# A nanobody on the helical face of a bacterial globin

The surface this nanobody covers, on a globin domain-containing protein from Pseudomonadota, is built from helices and their connecting loops. Hydrophobic side chains lie among small residues, bordered by mostly acidic groups.

Target: MIADQIVSCLEQVGDRCKDPTALVYERLFSANPEMKPLFIMDGNDAVKGQMLFQVLDGIIDFVGDRRYAETLFLSELINHDIIGVPPRVFSTFFRTIMETFRDIMGADWTAEFDQAWAQLLSDLDEMIREKAEVA

Starting nanobody: QVQLVESGGGLVQPGGRLRLSCAASGFRFFLAEMQWYRQSPGTERELVAAIPGMSSFTDYGDSVKGRFTISRDNAKTTVYLEMNSLKPEDTATYYCSATQYGRTYWGRGTQVTVSS

A model of the two together, with the target as the first chain:
């Protein structure tokens, strides 16, 4: 089940890395410098921390019961005041998360993690594409 | 069952310090965002501090920035609030809360009284 693999991955990343959030944003801005102005008001990094937490919390719901994750992600697509995110930035962000966690895990990144994250990213891209057509 | 138990409140003089603790159980602590809120009689609950899961990126209410520090110990499943330079307006019931999977859970609160 991809849910078990995603949760296991998050637990192991959390055990190994004091601040995965900082690494995610470092990777995002290094590869996508045009996104840095989207966070211009975040001088103490509070928005960055809140956004990644909400994304990870939503991802776990998404691979499980999908009780609220679609509403959460749709709300973030619509609410440009917080993050100013066009649909393609969402896909880039989700991929950046996976790549960052893969680097943190290093040799302990399993084929099962790889497959679970690939499926997750594919499903998230499909959801985002659908919502971008409506928006 | 989610449980959040605050401790460490009490009476302190202005300029003093206190450390609040919140022991947590019944959920995946390391993934949860942990928060401290406070409420004085006749007012709305207000955010004091928040610390997301898997992050050192904390948030603070404007009136406590620079004086209060939130931290967490995942091994002990405990969140802390270090309160320095306390003022009479910090007098309130302080609540620990946890947000996970779109739901927020609350502790019973601990009283902090700052009085000359």
């Amino acid at each position: 089940m991809i849910a078990d693999q995603i949760v296991s991955c998050l637990e192991q990343v959390g055990d190994r890395c004091k601040d995965p959030t900082a690494l995610v944003y470092e990777r995002l801005f290094s590869a996508n410098p045009e996104m840095k102005p989207l966070f211009i008001m975040d001088g103490n990094d509070a928005v960055k921390g809140q956004m990644l937490f909400q994304v990870l919390d939503g991802i776990i719901d998404f691979v499980g019961d999908r009780r609220y994750a679609e509403t959460l992600f749709l709300s973030e697509l619509i609410n440009h005041d917080i993050i100013g995110v066009p649909p393609r930035v969402f896909s880039t962000f989700f991929r950046t998360i996976m790549e960052t966690f893969r680097d943190i895990m290093g040799a302990d990144w399993t084929a099962e993690f790889d497959q679970a994250w690939a499926q997750l990213l594919s499903d998230l891209d499909e959801m985002i594409r659908e919502k971008a057509e409506v928006a | 069952q989610v449980q959040l138990v605050e401790s460490g409140g009490g009476l302190v003089q202005p300029g003093g310090r206190l450390r609040l603790s919140c022991a947590a159980s019944g959920f995946r602590f390391f993934l949860a965002e942990m928060q401290w809120y406070r409420q004085s009689p006749g007012t709305e609950r207000e955010l004091v501090a928040a610390i997301p899961g898997m992050s050192s990126f904390t948030d603070y209410g404007d009136s406590v920035k620079g004086r209060f520090t939130i931290s967490r110990d995942n091994a002990k499943t405990t969140v802390y609030l270090e309160m320095n330079s306390l003022k009479p307006e910090d007098t309130a019931t302080y609540y620990c809360s946890a947000t996970q999977y779109g739901r927020t859970y609350w502790g019973r609160g601990t009283q902090v009284t700052v009085s000359s």

Numbering runs sequentially along each chain, not by an antibody scheme. All structures and outcomes here come from computation, with no laboratory measurement. Each candidate changes nanobody residues in the template, the best design so far, and is compared with it.

## E33D + R103D

In CDR1, E33 hydrogen-bonds to target Q50 and rests against F53; in CDR3, R103 lies against the like-charged target R67. The pair brings a large predicted loss. No reliable pose emerges, and neither change can be blamed separately.

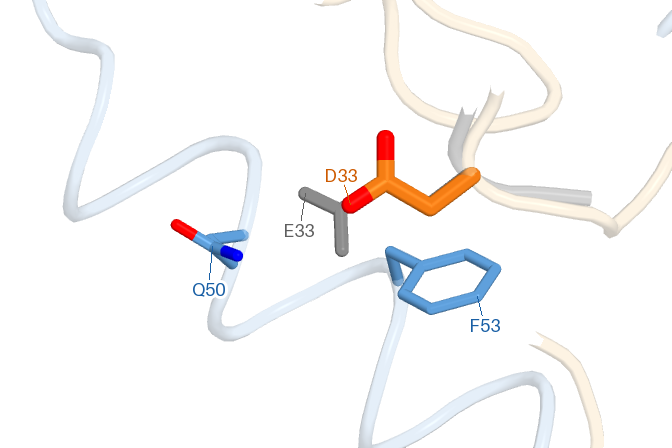
E33D beside target Q50 and F53, with the old side chain gray, the new one orange and target residues blue. Each close-up shows one of several predicted models, with close polar atoms joined by dashes; the description keeps to bonds found in a majority of the models.

## E33D + P52S

The same shortening of E33 accompanies a change at CDR2's P52, which touches target G49 and F53. This candidate is far less likely to bind, by the model. Its placement is uncertain, though both changes may remove cover from F53.

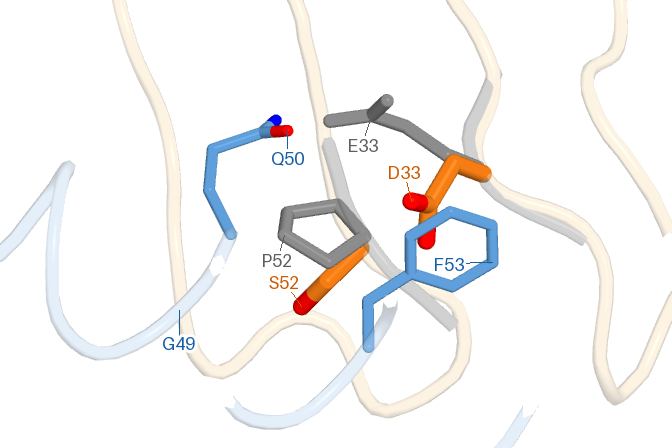
P52S and E33D overlaid on the template's pose, near target G49, Q50 and F53.

## Y101R

The ring of CDR3's Y101 meets target I60, while backbone hydrogen bonds link the residue to D57 and R67. Arginine is strongly disfavored by the calculation in this template. Without a dependable pose, the cause stays open.

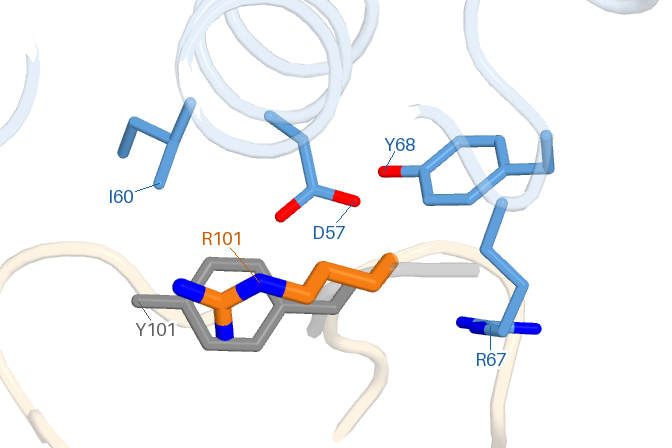
Y101R overlaid on the template's pose, near target D57, I60, R67 and Y68.

## M54F

M54 in CDR2 nestles among target L10, V13 and P20, with a backbone hydrogen bond to T21. Phenylalanine is predicted to destabilize the complex severely. The model cannot settle on a pose; a rigid ring may fit poorly where a flexible chain lay.

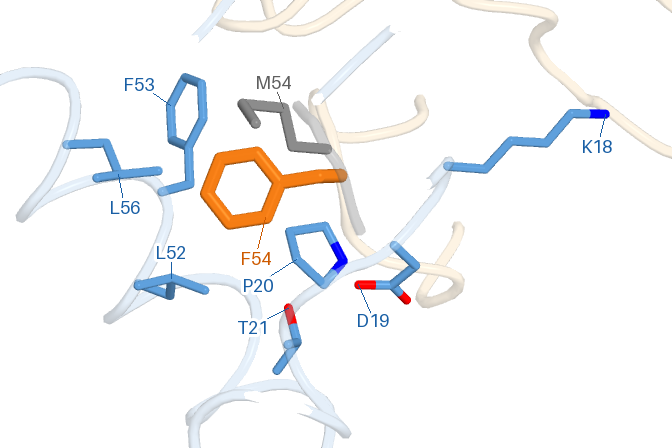
M54F near target P20, T21, L52 and L56.

## R103T

Threonine replaces R103, removing the positive charge beside target R67. The result is a large predicted loss, with no trustworthy pose. Arginine's packing may outweigh the repulsion, since arginines can stack despite their charges.

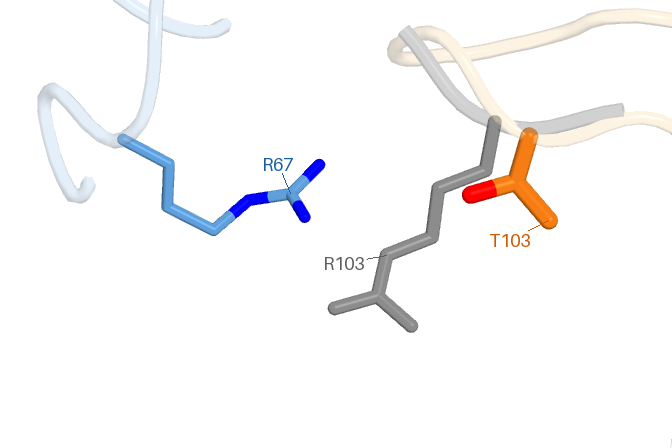
R103T beside target R67.

## M54F + Y101F

The ring replaces M54 again, by target L10, V13 and P20, while Y101, against target I60, loses its hydroxyl. The calculation heavily disfavors the pair and leaves its position unresolved. M54F alone does likewise, so little is learned about the hydroxyl.

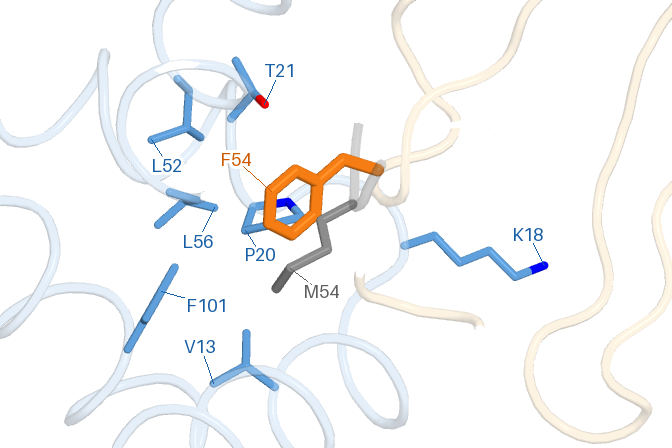
M54F near target V13, P20, T21 and L56.

## T99D

CDR3's T99 leans on target F53. With aspartate, binding is much less likely, by the model. No convincing pose results, plausibly because a carboxylate is costly to bury against an aromatic ring.

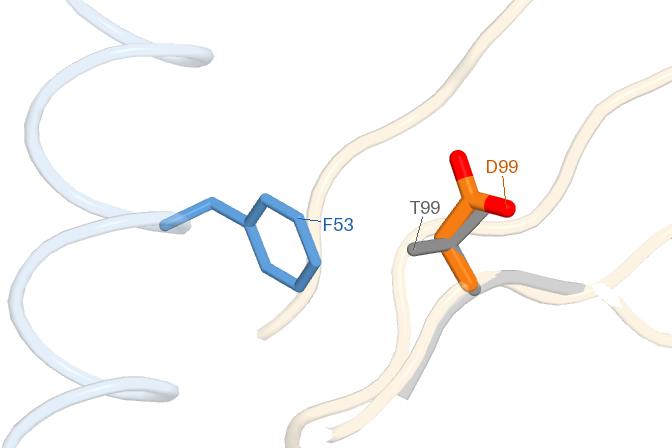
T99D beside target F53.

## L31T

L31 in CDR1 contacts target L10. Threonine leaves predicted binding about level, and the starting design remains the template. T31 touches target I60 instead, and Y101 gains contact with D61. These additions may offset the loss of R28's salt bridge to target E11 and of CDR3 backbone bonds to R67 and Y68.

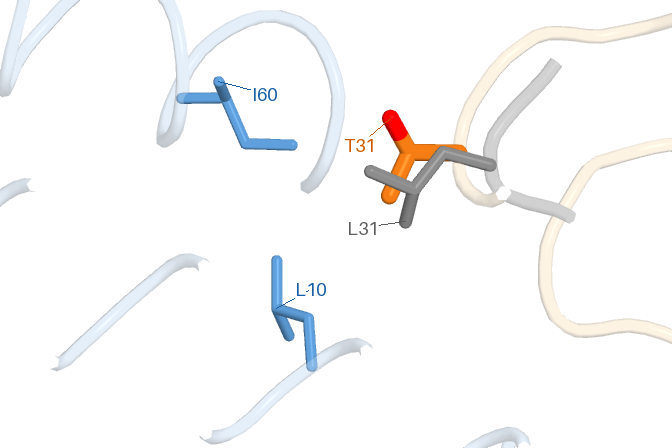
L31T with target L10 and I60.

## G102L

G102 in CDR3 forms backbone hydrogen bonds with target D57 and Y68. A large predicted loss follows its change to leucine. The pose is unreliable, but so close an approach may need glycine's small size or backbone freedom.

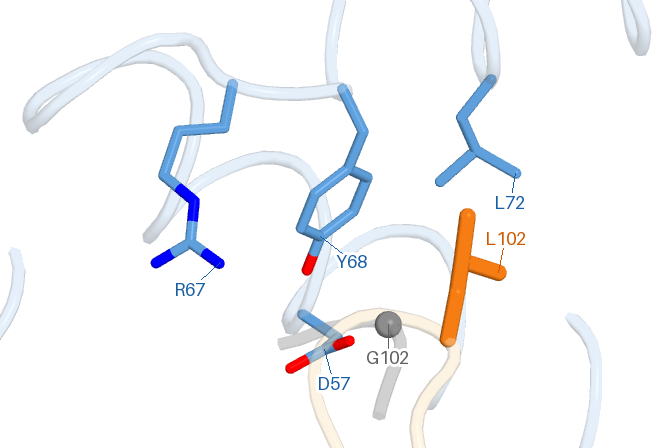
G102L near target D57, R67, Y68 and L72.

## R28K + P52N

CDR1's R28 touches target V7 and forms a salt bridge with E11, while P52 covers G49 and F53. Together the changes are predicted to destabilize the complex greatly, leaving no clear pose. Lysine keeps the charge and asparagine gives up proline's rigidity, but their effects cannot be separated.

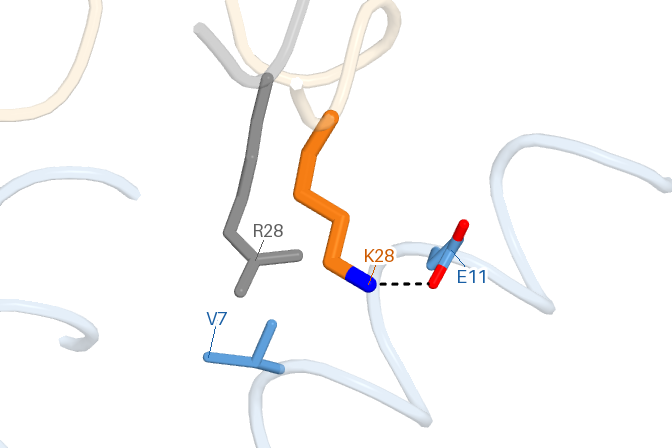
R28K beside target V7 and E11.

## F30I

F30 in CDR1 lies against target L10 and E11. Isoleucine gives a predicted gain and enters the template. I30 keeps E11 and meets G14 and D15, while R28 and L31 now pack against E11 and M54 reaches G14. The smaller side chain probably lets the nanobody settle closer to this helix.

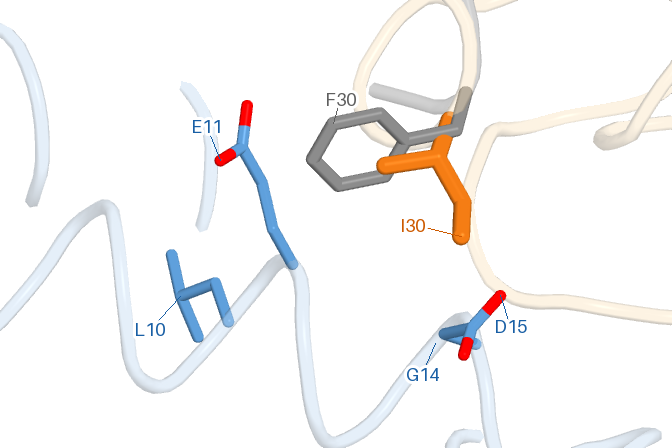
F30I with target L10, E11, G14 and D15.

## E33M

Methionine replaces E33, the hydrogen-bond partner of target Q50 and neighbor of F53. The calculation favors this change, which is carried forward. M33 packs against both residues without the hydrogen bond. A long nonpolar chain likely suits F53 better than a partly buried acid, consistent with the losses in both E33D candidates.

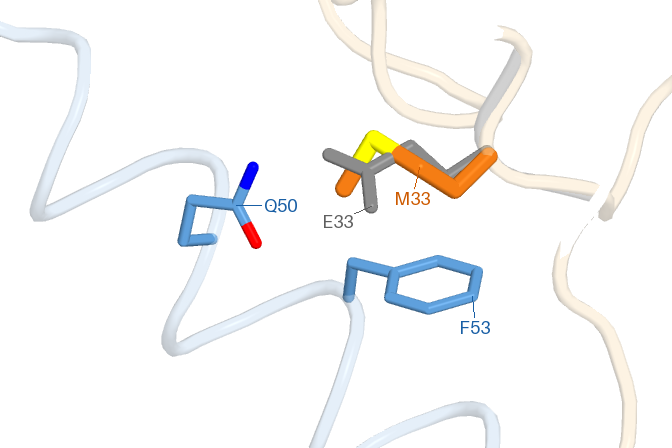
E33M beside target Q50 and F53.

## M54F on the updated template

M54 now touches target L10, V13, G14, P20 and L56, and has a backbone-to-backbone hydrogen bond with T21. Phenylalanine again brings a large predicted loss. The ring reaches the target's F101 but gives up V13 and that bond; I30 loses its contact with D15, and S56 its backbone bond to D19. The extra bulk seems to displace CDR2.

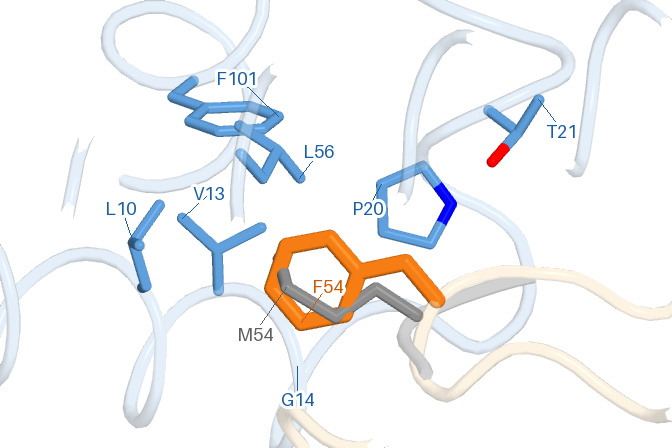
M54F among target L10, V13, G14, P20, T21, L56 and F101.

## S55R

S55 in CDR2 sits against target T21. The arginine candidate is far less likely to bind, by the model. R55 only grazes target K18, while M54's backbone-to-backbone bond with T21, S56's backbone bond to D19 and F57's contact with A22 disappear. A long cationic side chain near a lysine may unseat the loop.

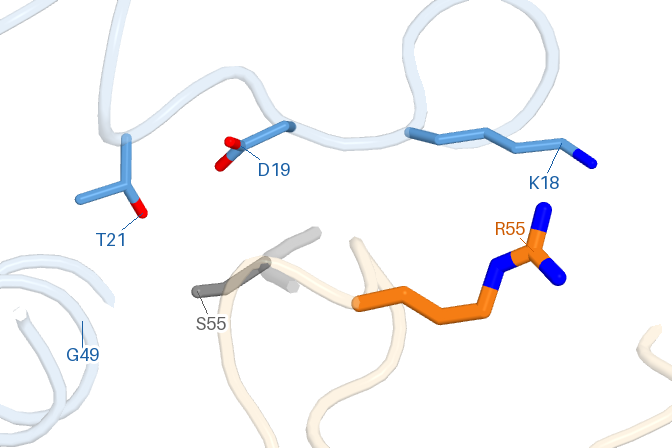
S55R near target K18, D19, T21 and G49.

## L31R

L31 now contacts target L10 and E11. Arginine is predicted to destabilize the complex sharply, and no firm pose is found. Although E11 offers an opposite charge, this site probably cannot accommodate a long charged group against L10.

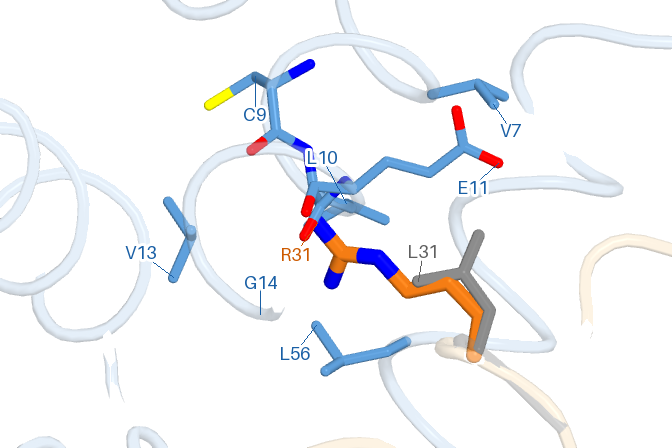
L31R overlaid on the template's pose, near target V7, L10, E11 and L56.

## F57Q

CDR2's F57 spans target T21, A22, D45, K48 and G49. Glutamine produces a predicted loss. Q57 hydrogen-bonds to D19 and retains D45 and G49, but leaves T21, A22 and K48. The new bond apparently cannot replace the ring's broad packing.

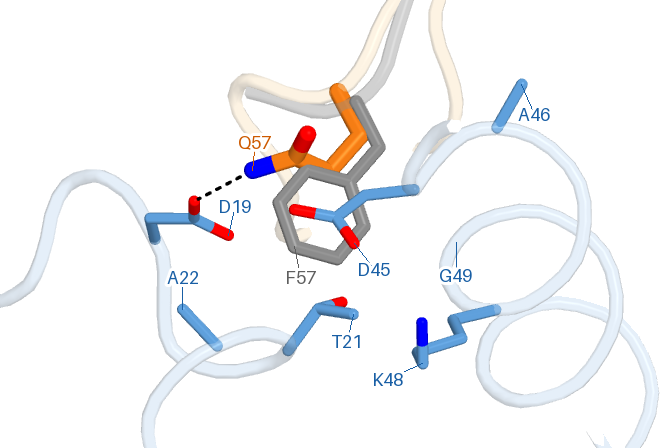
F57Q among target D19, T21, A22, D45, K48 and G49.

## F57W

A larger ring replaces F57 in the same patch, between target T21 and G49. Predicted binding is essentially unchanged, so the template keeps phenylalanine. W57 preserves the contacts and adds target Y25, suggesting that an aromatic face matters more than extra size.

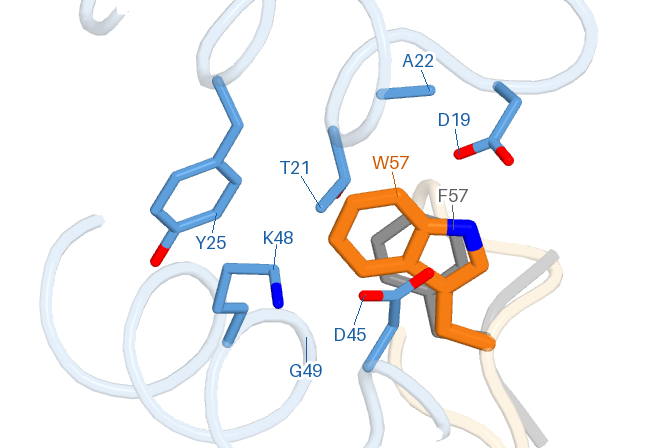
F57W among target T21, A22, Y25, D45, K48 and G49.

## L31F + Y101R

L31 touches target L10 and E11; Y101 rests on I60, with backbone bonds to D57 and R67. The pair is predicted to stabilize the complex and is kept. F31 extends its reach to V7 and I60. R101 retains tyrosine's contacts and adds salt bridges to D61 and D65, although I30 loses D15 and M54 loses G14.

Wider hydrophobic cover and charge pairing may both contribute, but neither change is isolated on this template. Y101R alone gives a large predicted loss in the starting design, so its value appears to depend on its surroundings.

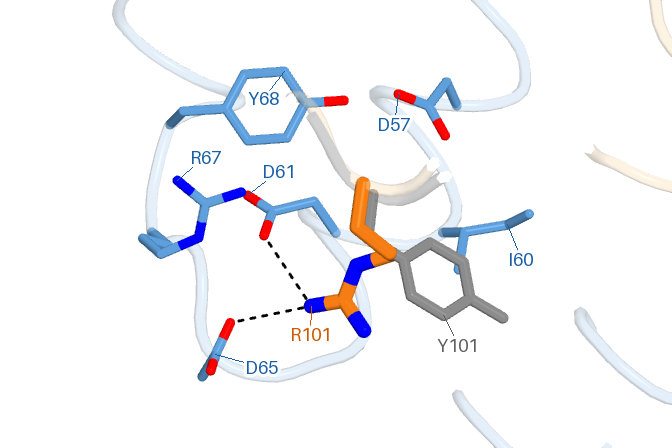
Y101R among target D57, I60, D61, D65, R67 and Y68.

## What this surface asks of a binder

The best design carries F30I + L31F + E33M + Y101R. It has a confidently modelled interface and a large predicted gain over the start.

Final nanobody: QVQLVESGGGLVQPGGRLRLSCAASGFRFIFAMMQWYRQSPGTERELVAAIPGMSSFTDYGDSVKGRFTISRDNAKTTVYLEMNSLKPEDTATYYCSATQRGRTYWGRGTQVTVSS

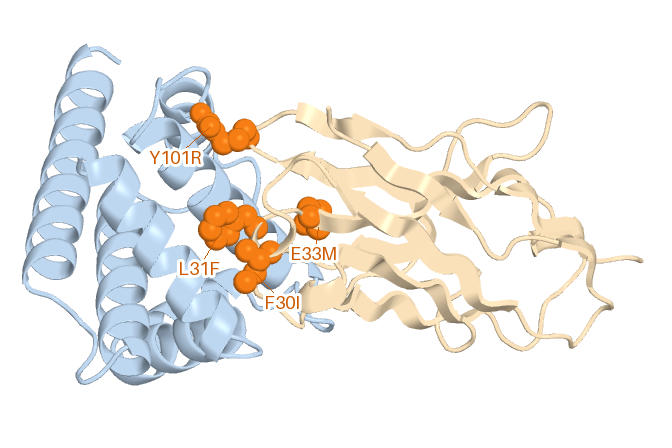
The final complex, with the target pale blue, the nanobody pale orange and changed side chains as orange spheres.

The predictions favor nonpolar side chains over the target's hydrophobic patches: compact isoleucine at nanobody position 30 by target G14, methionine at 33 against F53, flexible methionine at 54 by L10, V13 and P20, and an aromatic ring at 57. Phenylalanine at 31 and arginine at 101 are favored together in the improved template, covering target I60 and pairing with D61 and D65.

They also favor keeping S55 small and G102 a glycine, near the backbone bonds of CDR2 and CDR3, and retaining R103 despite its charge. R28, paired with target E11, and P52 persist, though neither is tested alone. The calculations argue against acids beside target F53, arginine at 31 or 55, a ring at 54, and trading the aromatic packing at 57 for a hydrogen bond.